Q: What surface of the target does the binder cover?

A: The target is a tetratricopeptide repeat protein from Gammaproteobacteria. The binder, a 64-residue minibinder, lies across neighboring helices and a connecting loop, where aromatic and aliphatic side chains are bordered by polar and charged ones. The structures are models, and every effect on binding is a prediction drawn from them, not a measurement.

Q: The target sequence is: MSISTRTMLRLSLVGLLFLGACASSDGARKGAGSAQTMTRENAIRDVRVDTDEQEVAQLWDAAERARRENNDSVALRILYEALEIDPQSPILWSRSAEIQLDNEQPAQAENFAMRSNSFAKDNRALLHRNWMIIEHARNQRGDLLGVRSAHKKVQEYQAR

The starting binder, our first template, is: MSEFERAVEELLKMAEEIEEKLKEKGLPASREKRREAIKRYLRDNGGSFDVASAKLFILGVIAS

Structure prediction before any mutation:
Amino acid sequence: MSISTRTMLRLSLVGLLFLGACASSDGARKGAGSAQTMTRENAIRDVRVDTDEQEVAQLWDAAERARRENNDSVALRILYEALEIDPQSPILWSRSAEIQLDNEQPAQAENFAMRSNSFAKDNRALLHRNWMIIEHARNQRGDLLGVRSAHKKVQEYQAR
Amino acid sequence: MSEFERAVEELLKMAEEIEEKLKEKGLPASREKRREAIKRYLRDNGGSFDVASAKLFILGVIAS
């Protein structure tokens, strides 16, 4: 039984807020709370990262709005813009995979989910979701051996 | 030139533009095997392509 796209979106949003909930507001304050030399270097780096994170967050929100309006082509364009800023974001690649799965583009959905996995590190919740996408994409293509292989990975990350 | 080969050339031009944008931002960009990847993309997606989907595919091939 796969989780519905809307349910996965709500779980992803909660996870995204947990992972980056204070990043935009913390950059300058973290710099103020550390050793002065380290604070200056961190403050400069944090300002640049914070600006990119704010732009990506705004693009993410815009892509989500486009998807709710059934404008998947627009959503993919916006996600491309976000990925130009942060091409190693596993969340952006995973969302692009979900959209392509819904659009019956299983080769692209699998490709994007595998790309997301290559950046996911030890984010087990995201790896679990990506392997579910890959499993579904392989099923759409009729790759039955690949479905079994993907299901084993889904079980591996679900148990934790 | 066939429609397929025109689409390949169009996607290769798009890939050049994406690579230049990545280089301007100081991000890694790989050019290996992009012609064969583009040909496979067109065969898998039925000969027509959505521009956003194509750009995402190309970005994934080029960005490390």
């Amino acid at each position: 039984m796969s989780i519905s796209t809307r349910t996965m979106l709500r779980l992803s949003l909660v996870g995204l807020l947990f992972l980056g909930a204070c990043a935009s507001s913390d950059g300058a304050r973290k710099g103020a709370g550390s050793a002065q030399t380290m604070t200056r270097e961190n403050a400069i780096r944090d300002v640049r990262v914070d600006t990119d994170e704010q732009e990506v967050a705004q693009l993410w929100d815009a892509a989500e709005r486009a998807r709710r309006e059934n404008n998947d082509s627009v959503a993919l364009r916006i996600l491309y813009e976000a990925l130009e800023i942060d091409p190693q974001s596993p969340i952006l690649w995973s969302r692009s995979a979900e959209i392509q799965l819904d659009n019956e583009q299983p080769a692209q959905a699998e490709n994007f989910a595998m790309r997301s996995n290559s950046f996911a590190k030890d984010n087990r919740a995201l790896l679990h979701r990506n392997w579910m996408i890959i499993e579904h994409a392989r099923n759409q293509r009729g790759d039955l051996l690949g479905v079994r292989s993907a299901h084993k990975k889904v079980q591996e990350y679900q148990a934790r | 030139m066939s429609e397929f080969e025109r689409a390949v050339e169009e996607l290769l031009k798009m890939a050049e533009e994406i690579e230049e944008k990545l280089k301007e931002k100081g991000l890694p960009a790989s050019r290996e095997k992009r012609r064969e990847a583009i040909k496979r993309y067109l065969r898998d997606n039925g000969g027509s392509f959505d521009v956003a989907s194509a750009k995402l595919f190309i970005l994934g091939v080029i960005a490390s």

What does K55→V + F57→L do?

A: Both sites are in the binder's third helix, where K55 rests against target Y80 and F57 only grazes target Q108, N111 and F112. Predicted affinity falls sharply. The mutant cannot be placed reliably on the target. Valine may lack lysine's reach along the Y80 ring, but either substitution could be responsible.

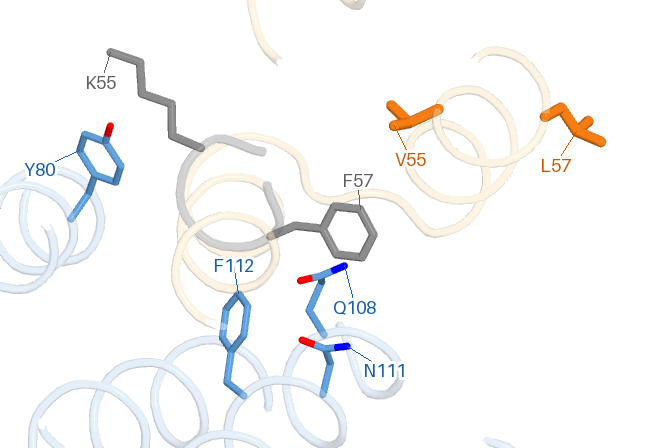
K55→V + F57→L is overlaid on the template's pose near Y80, Q108, N111 and F112, with old side chains gray, new ones orange and target residues blue. In every panel, a dashed line is a polar contact in that particular model; the text follows the consensus of the predictions, so the two can differ.

Q: What about D50→E + F57→M?

A: Binder D50, in the loop before the third helix, hydrogen-bonds to target S73, while F57 has only its glancing contacts. This pair is predicted to impair binding severely. No dependable pose emerges. A longer acid might overshoot S73, though its effect cannot be separated from the methionine's.

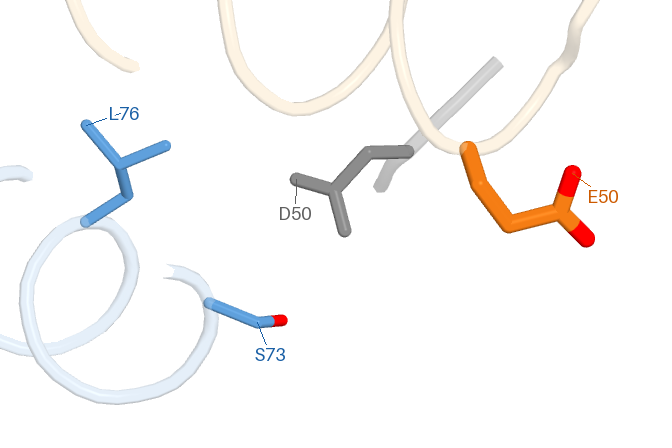
D50→E is overlaid on the template's pose beside target S73 and L76.

Q: And K55→R + L59→M?

A: Binder K55 and L59, a helical turn apart, both lean on target Y80, and L59 also meets L83 and W93. Predicted affinity falls. The binding arrangement is uncertain, so contacts offer no explanation, although the substitutions preserve charge and hydrophobicity respectively.

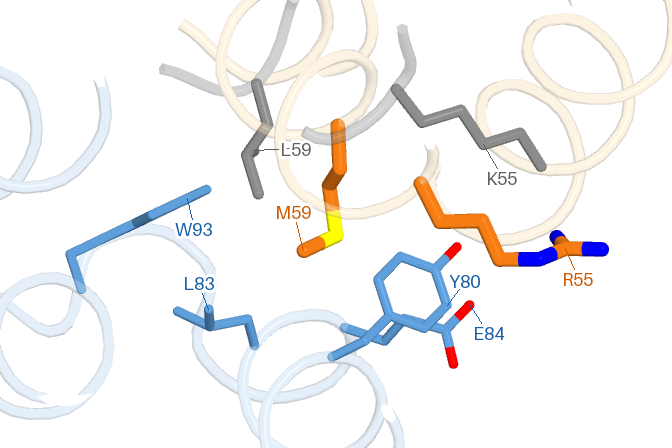
K55→R + L59→M is shown with target Y80, L83, E84 and W93.

Q: How does K25→E + F57→I fare?

A: K25, in the binder's first helix, brushes target E84 and I85, and F57 skims the patch around target F112. The mutant is predicted to impair binding, and its position on the target is unresolved. Glutamate could repel E84, but isoleucine may also contribute.

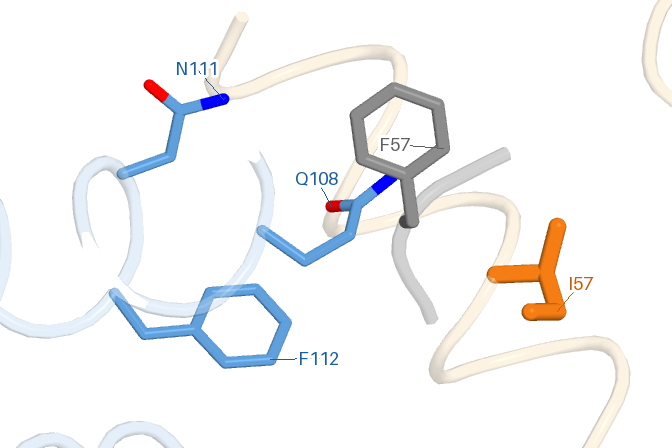
F57→I is shown with target Q108, N111 and F112.

Q: What happens with F57→V alone?

A: This removes the ring that sits loosely by target Q108, N111 and F112. Predicted affinity rises sharply, and the mutant becomes the template. V57 settles against Q108 and F112. Elsewhere, binder D44 gains contact with target A107, and binder G46 makes a backbone hydrogen bond to target Q105. A compact side chain probably lets the helix sit closer. Leucine, methionine and isoleucine are all larger, but each comes with a second substitution, so size remains an inference.

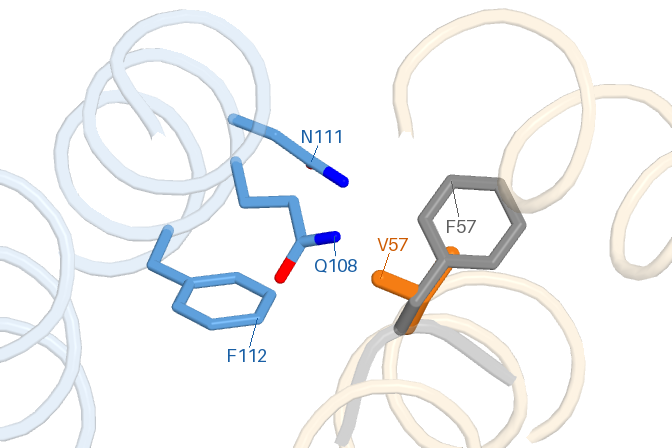
F57→V is shown with target Q108, N111 and F112.

Q: What does S53→T + S64→A do on that template?

A: Binder S53, in the third helix, now only grazes target Q100, Q108 and F112, and the terminal S64 brushes target R115. The pair is predicted to improve binding, so both are carried forward. T53 hydrogen-bonds to Q100 and lies against Q108, while the A64 backbone bonds to target Q88. Binder Y41 and A63 gain contact with target Q108 and P87 respectively, although the G46 bond and a salt bridge from binder K21 to target E84 disappear. Threonine plausibly suits this site by adding a methyl beside the hydroxyl, but neither substitution can take sole credit.

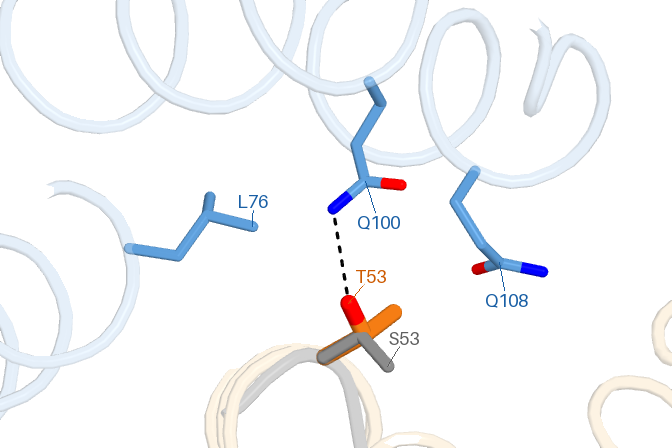
S53→T is shown with target L76, Q100 and Q108.

Q: And E16→D + P28→S?

A: Binder E16 is in the first helix and P28 in the following loop, and neither touches the target consistently. Predicted affinity rises, making this the template. The new residues also stay clear of the target. However, binder K21 trades close packing with target E84 for a restored salt bridge, and binder K25 lies against target I85 and hydrogen-bonds to its backbone. Binder V57 loses its contact with target Q108. The effect looks indirect, perhaps a repositioning of the first helix, and could come from either substitution.

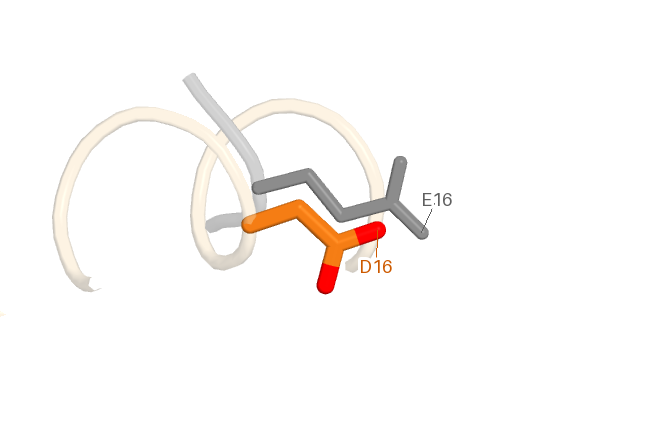
E16→D is shown, with no target residue near enough to draw.

Q: What about K25→L + L59→F?

A: Binder K25 has its backbone bond to target I85 and rests on I85 and P87. Binder L59 nestles among target Y80, L83, E84, P87 and W93. Here predicted affinity drops steeply. L25 cannot make the side-chain hydrogen bond and only skims E84 and P87. F59 keeps leucine's neighbors, but binder A52 loses target R77, and binder A63 loses P87 and Q88. The ring may wedge the helix outward, compounding the loss of lysine's bond.

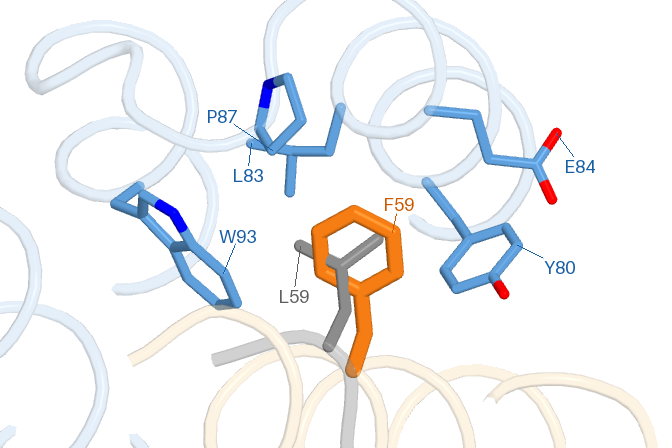
L59→F is shown with target Y80, L83, E84, P87 and W93.

Q: And K25→R + L59→Q at the same sites?

A: Again, these replace the binder lysine bonded to target I85 and the leucine in the pocket by target W93. The mutant is predicted to impair binding. R25 retains lysine's contacts and adds a bond to the E84 backbone, whereas Q59 keeps only Y80 and L83. A polar amide probably suits this largely hydrophobic pocket poorly, though the pairing leaves that unproven.

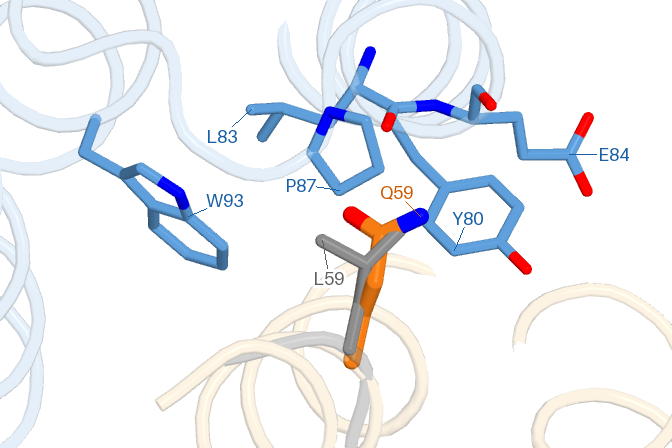
L59→Q is shown with target Y80, L83, E84, P87 and W93.

Q: What does A63→L do?

A: A63, at the end of the binder's third helix, touches target P87 and makes a backbone hydrogen bond to target Q88. Predicted affinity falls. Leucine keeps P87 and reaches target W93, R115 and F119, and binder V57 regains Q108. But the Q88 bond is gone, and binder K25 no longer rests on I85. The added bulk seems to shift the binder away from the target's loop.

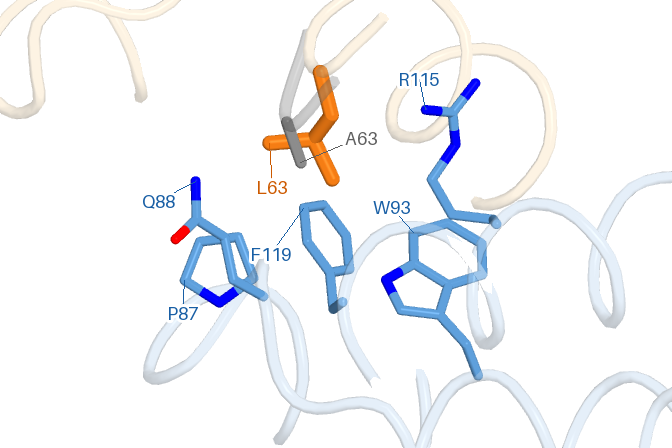
A63→L is shown with target P87, Q88, W93, R115 and F119.

Q: How about I18→W?

A: I18, in the binder's first helix, sits against target Y80. Tryptophan is predicted to impair binding. It makes only marginal contact with Y80, and binder K25 loses its packing against target I85 and P87. The large ring probably fits poorly and displaces the helix.

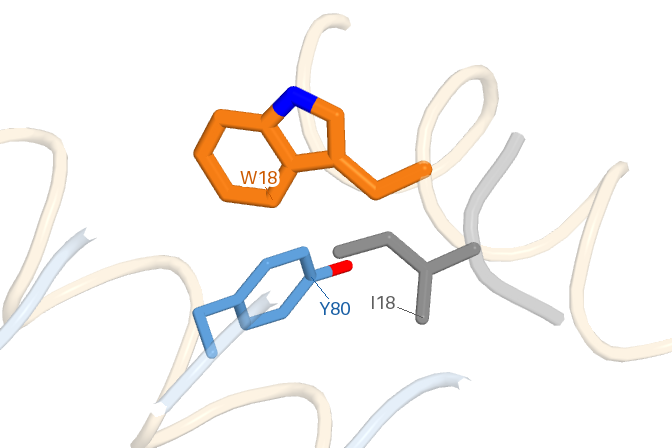
I18→W is shown beside target Y80.

Q: And L59→H + A64→E?

A: Binder L59 fills the pocket by target Y80 and W93, while A64 now just brushes target R115 and F119. A large fall in affinity is predicted. H59 keeps the pocket contacts and hydrogen-bonds to the backbone of target L83, and E64 forms a salt bridge with R115. Yet binder I18 loses Y80, and binder A52 loses target L76 and R77. The new polar bonds may come at the cost of seating elsewhere, with neither substitution singled out.

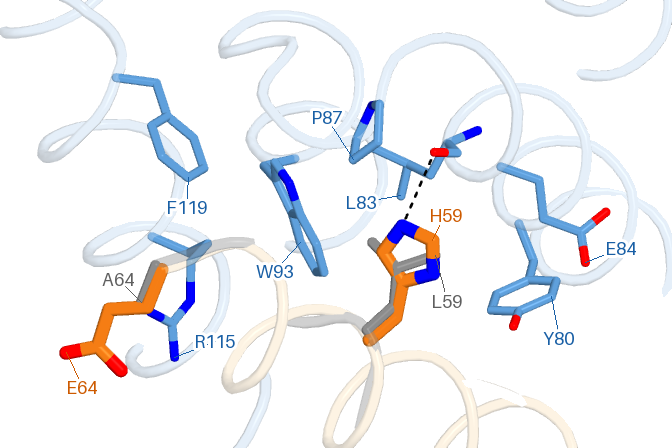
L59→H + A64→E is shown with target Y80, L83, E84, P87, W93, R115 and F119.

Q: What happens with Y41→L + L59→W?

A: Y41, in the binder's second helix, rests on target Q108, and L59 occupies its usual pocket. Predicted affinity falls sharply, and the models give no trustworthy placement. Tryptophan may overfill the pocket, and leucine may not replace tyrosine's broad face.

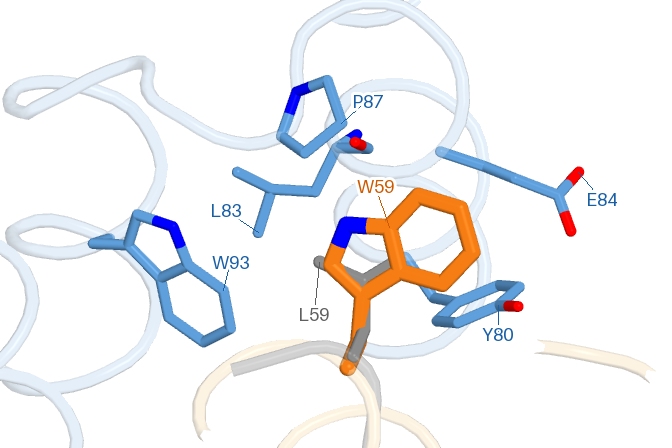
L59→W is overlaid on the template's pose among target Y80, L83, E84, P87 and W93.

Q: What about T53→Y + G60→I?

A: Binder T53 bonds to target Q100 and touches Q108, while the backbone of binder G60 hydrogen-bonds to target R115. Together the substitutions are predicted to impair binding greatly. The complex has no reliable pose. Both add bulk to the third helix's contact face, so either could prevent a close approach.

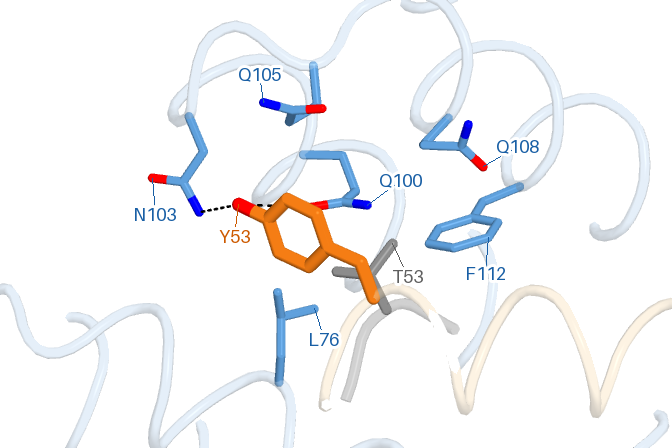
T53→Y is shown with target L76, Q100, N103, Q105, Q108 and F112.

Q: And I18→T + L56→V?

A: Binder I18 touches target Y80, and L56, in the third helix, lies among target L76, Y80, W93 and F112. Predicted affinity declines. T18 hydrogen-bonds to Y80, and V56 keeps all of leucine's neighbors. Both side chains are smaller and may bury less hydrophobic surface, but the contacts do not reveal which matters.

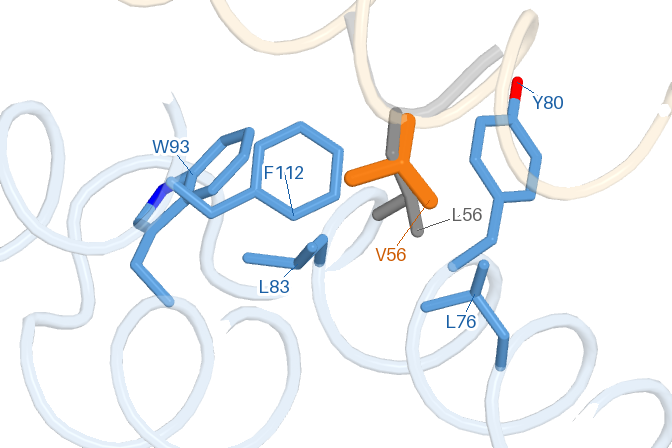
L56→V is shown with target L76, Y80, L83, W93 and F112.

Q: What does A64→L do?

A: The binder's terminal alanine lightly touches target R115 and F119. Predicted affinity is essentially unchanged, and the template stays. Leucine rests against R115, but contact at this probably mobile chain end seems to add little.

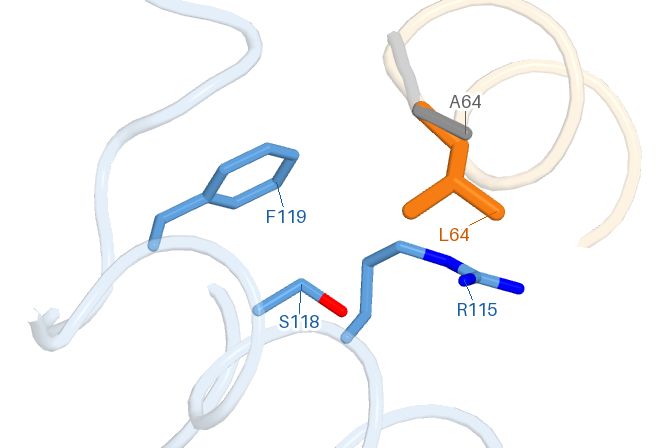
A64→L is shown with target R115, S118 and F119.

Q: Which design comes out best overall?

A: The template carrying E16→D + P28→S + S53→T + F57→V + S64→A. Its predicted affinity is far above the starting binder's, and its interface is modeled with confidence.

Its sequence is: MSEFERAVEELLKMADEIEEKLKEKGLSASREKRREAIKRYLRDNGGSFDVATAKLVILGVIAA

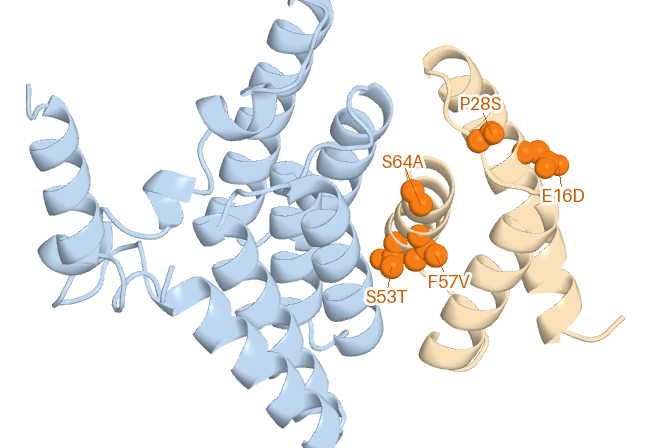
The final complex is shown with the target pale blue, the binder pale orange and side chains that differ from the start as orange spheres.

Q: So what does this target want from a binder?

A: The predictions favor a closely seated third helix, with leucines at binder positions 56 and 59 covering the hydrophobic patch around target Y80 and W93. Every replacement of L59 accompanies a fall in predicted affinity, though always alongside another substitution. The clearest single gain is a compact valine at 57 against target F112. Small residues appear to suit the rest of that face: A52 by target L76 and R77, T53 with its hydroxyl at Q100, and G60 and A63 with backbone bonds to R115 and Q88.

Around this core, the favored binder keeps I18 and K55 against target Y80, K21 paired with E84, K25 bonded to the I85 backbone, L27 on P87, Y41 on Q108 and D44 on A107. Position 64 tolerates alanine or leucine. The models argue against extra bulk at 18 and 63 and, less directly, against bulk at 53 and 60 or rings and polar groups at 59. A new local contact is worth little if it unseats the rest of the interface.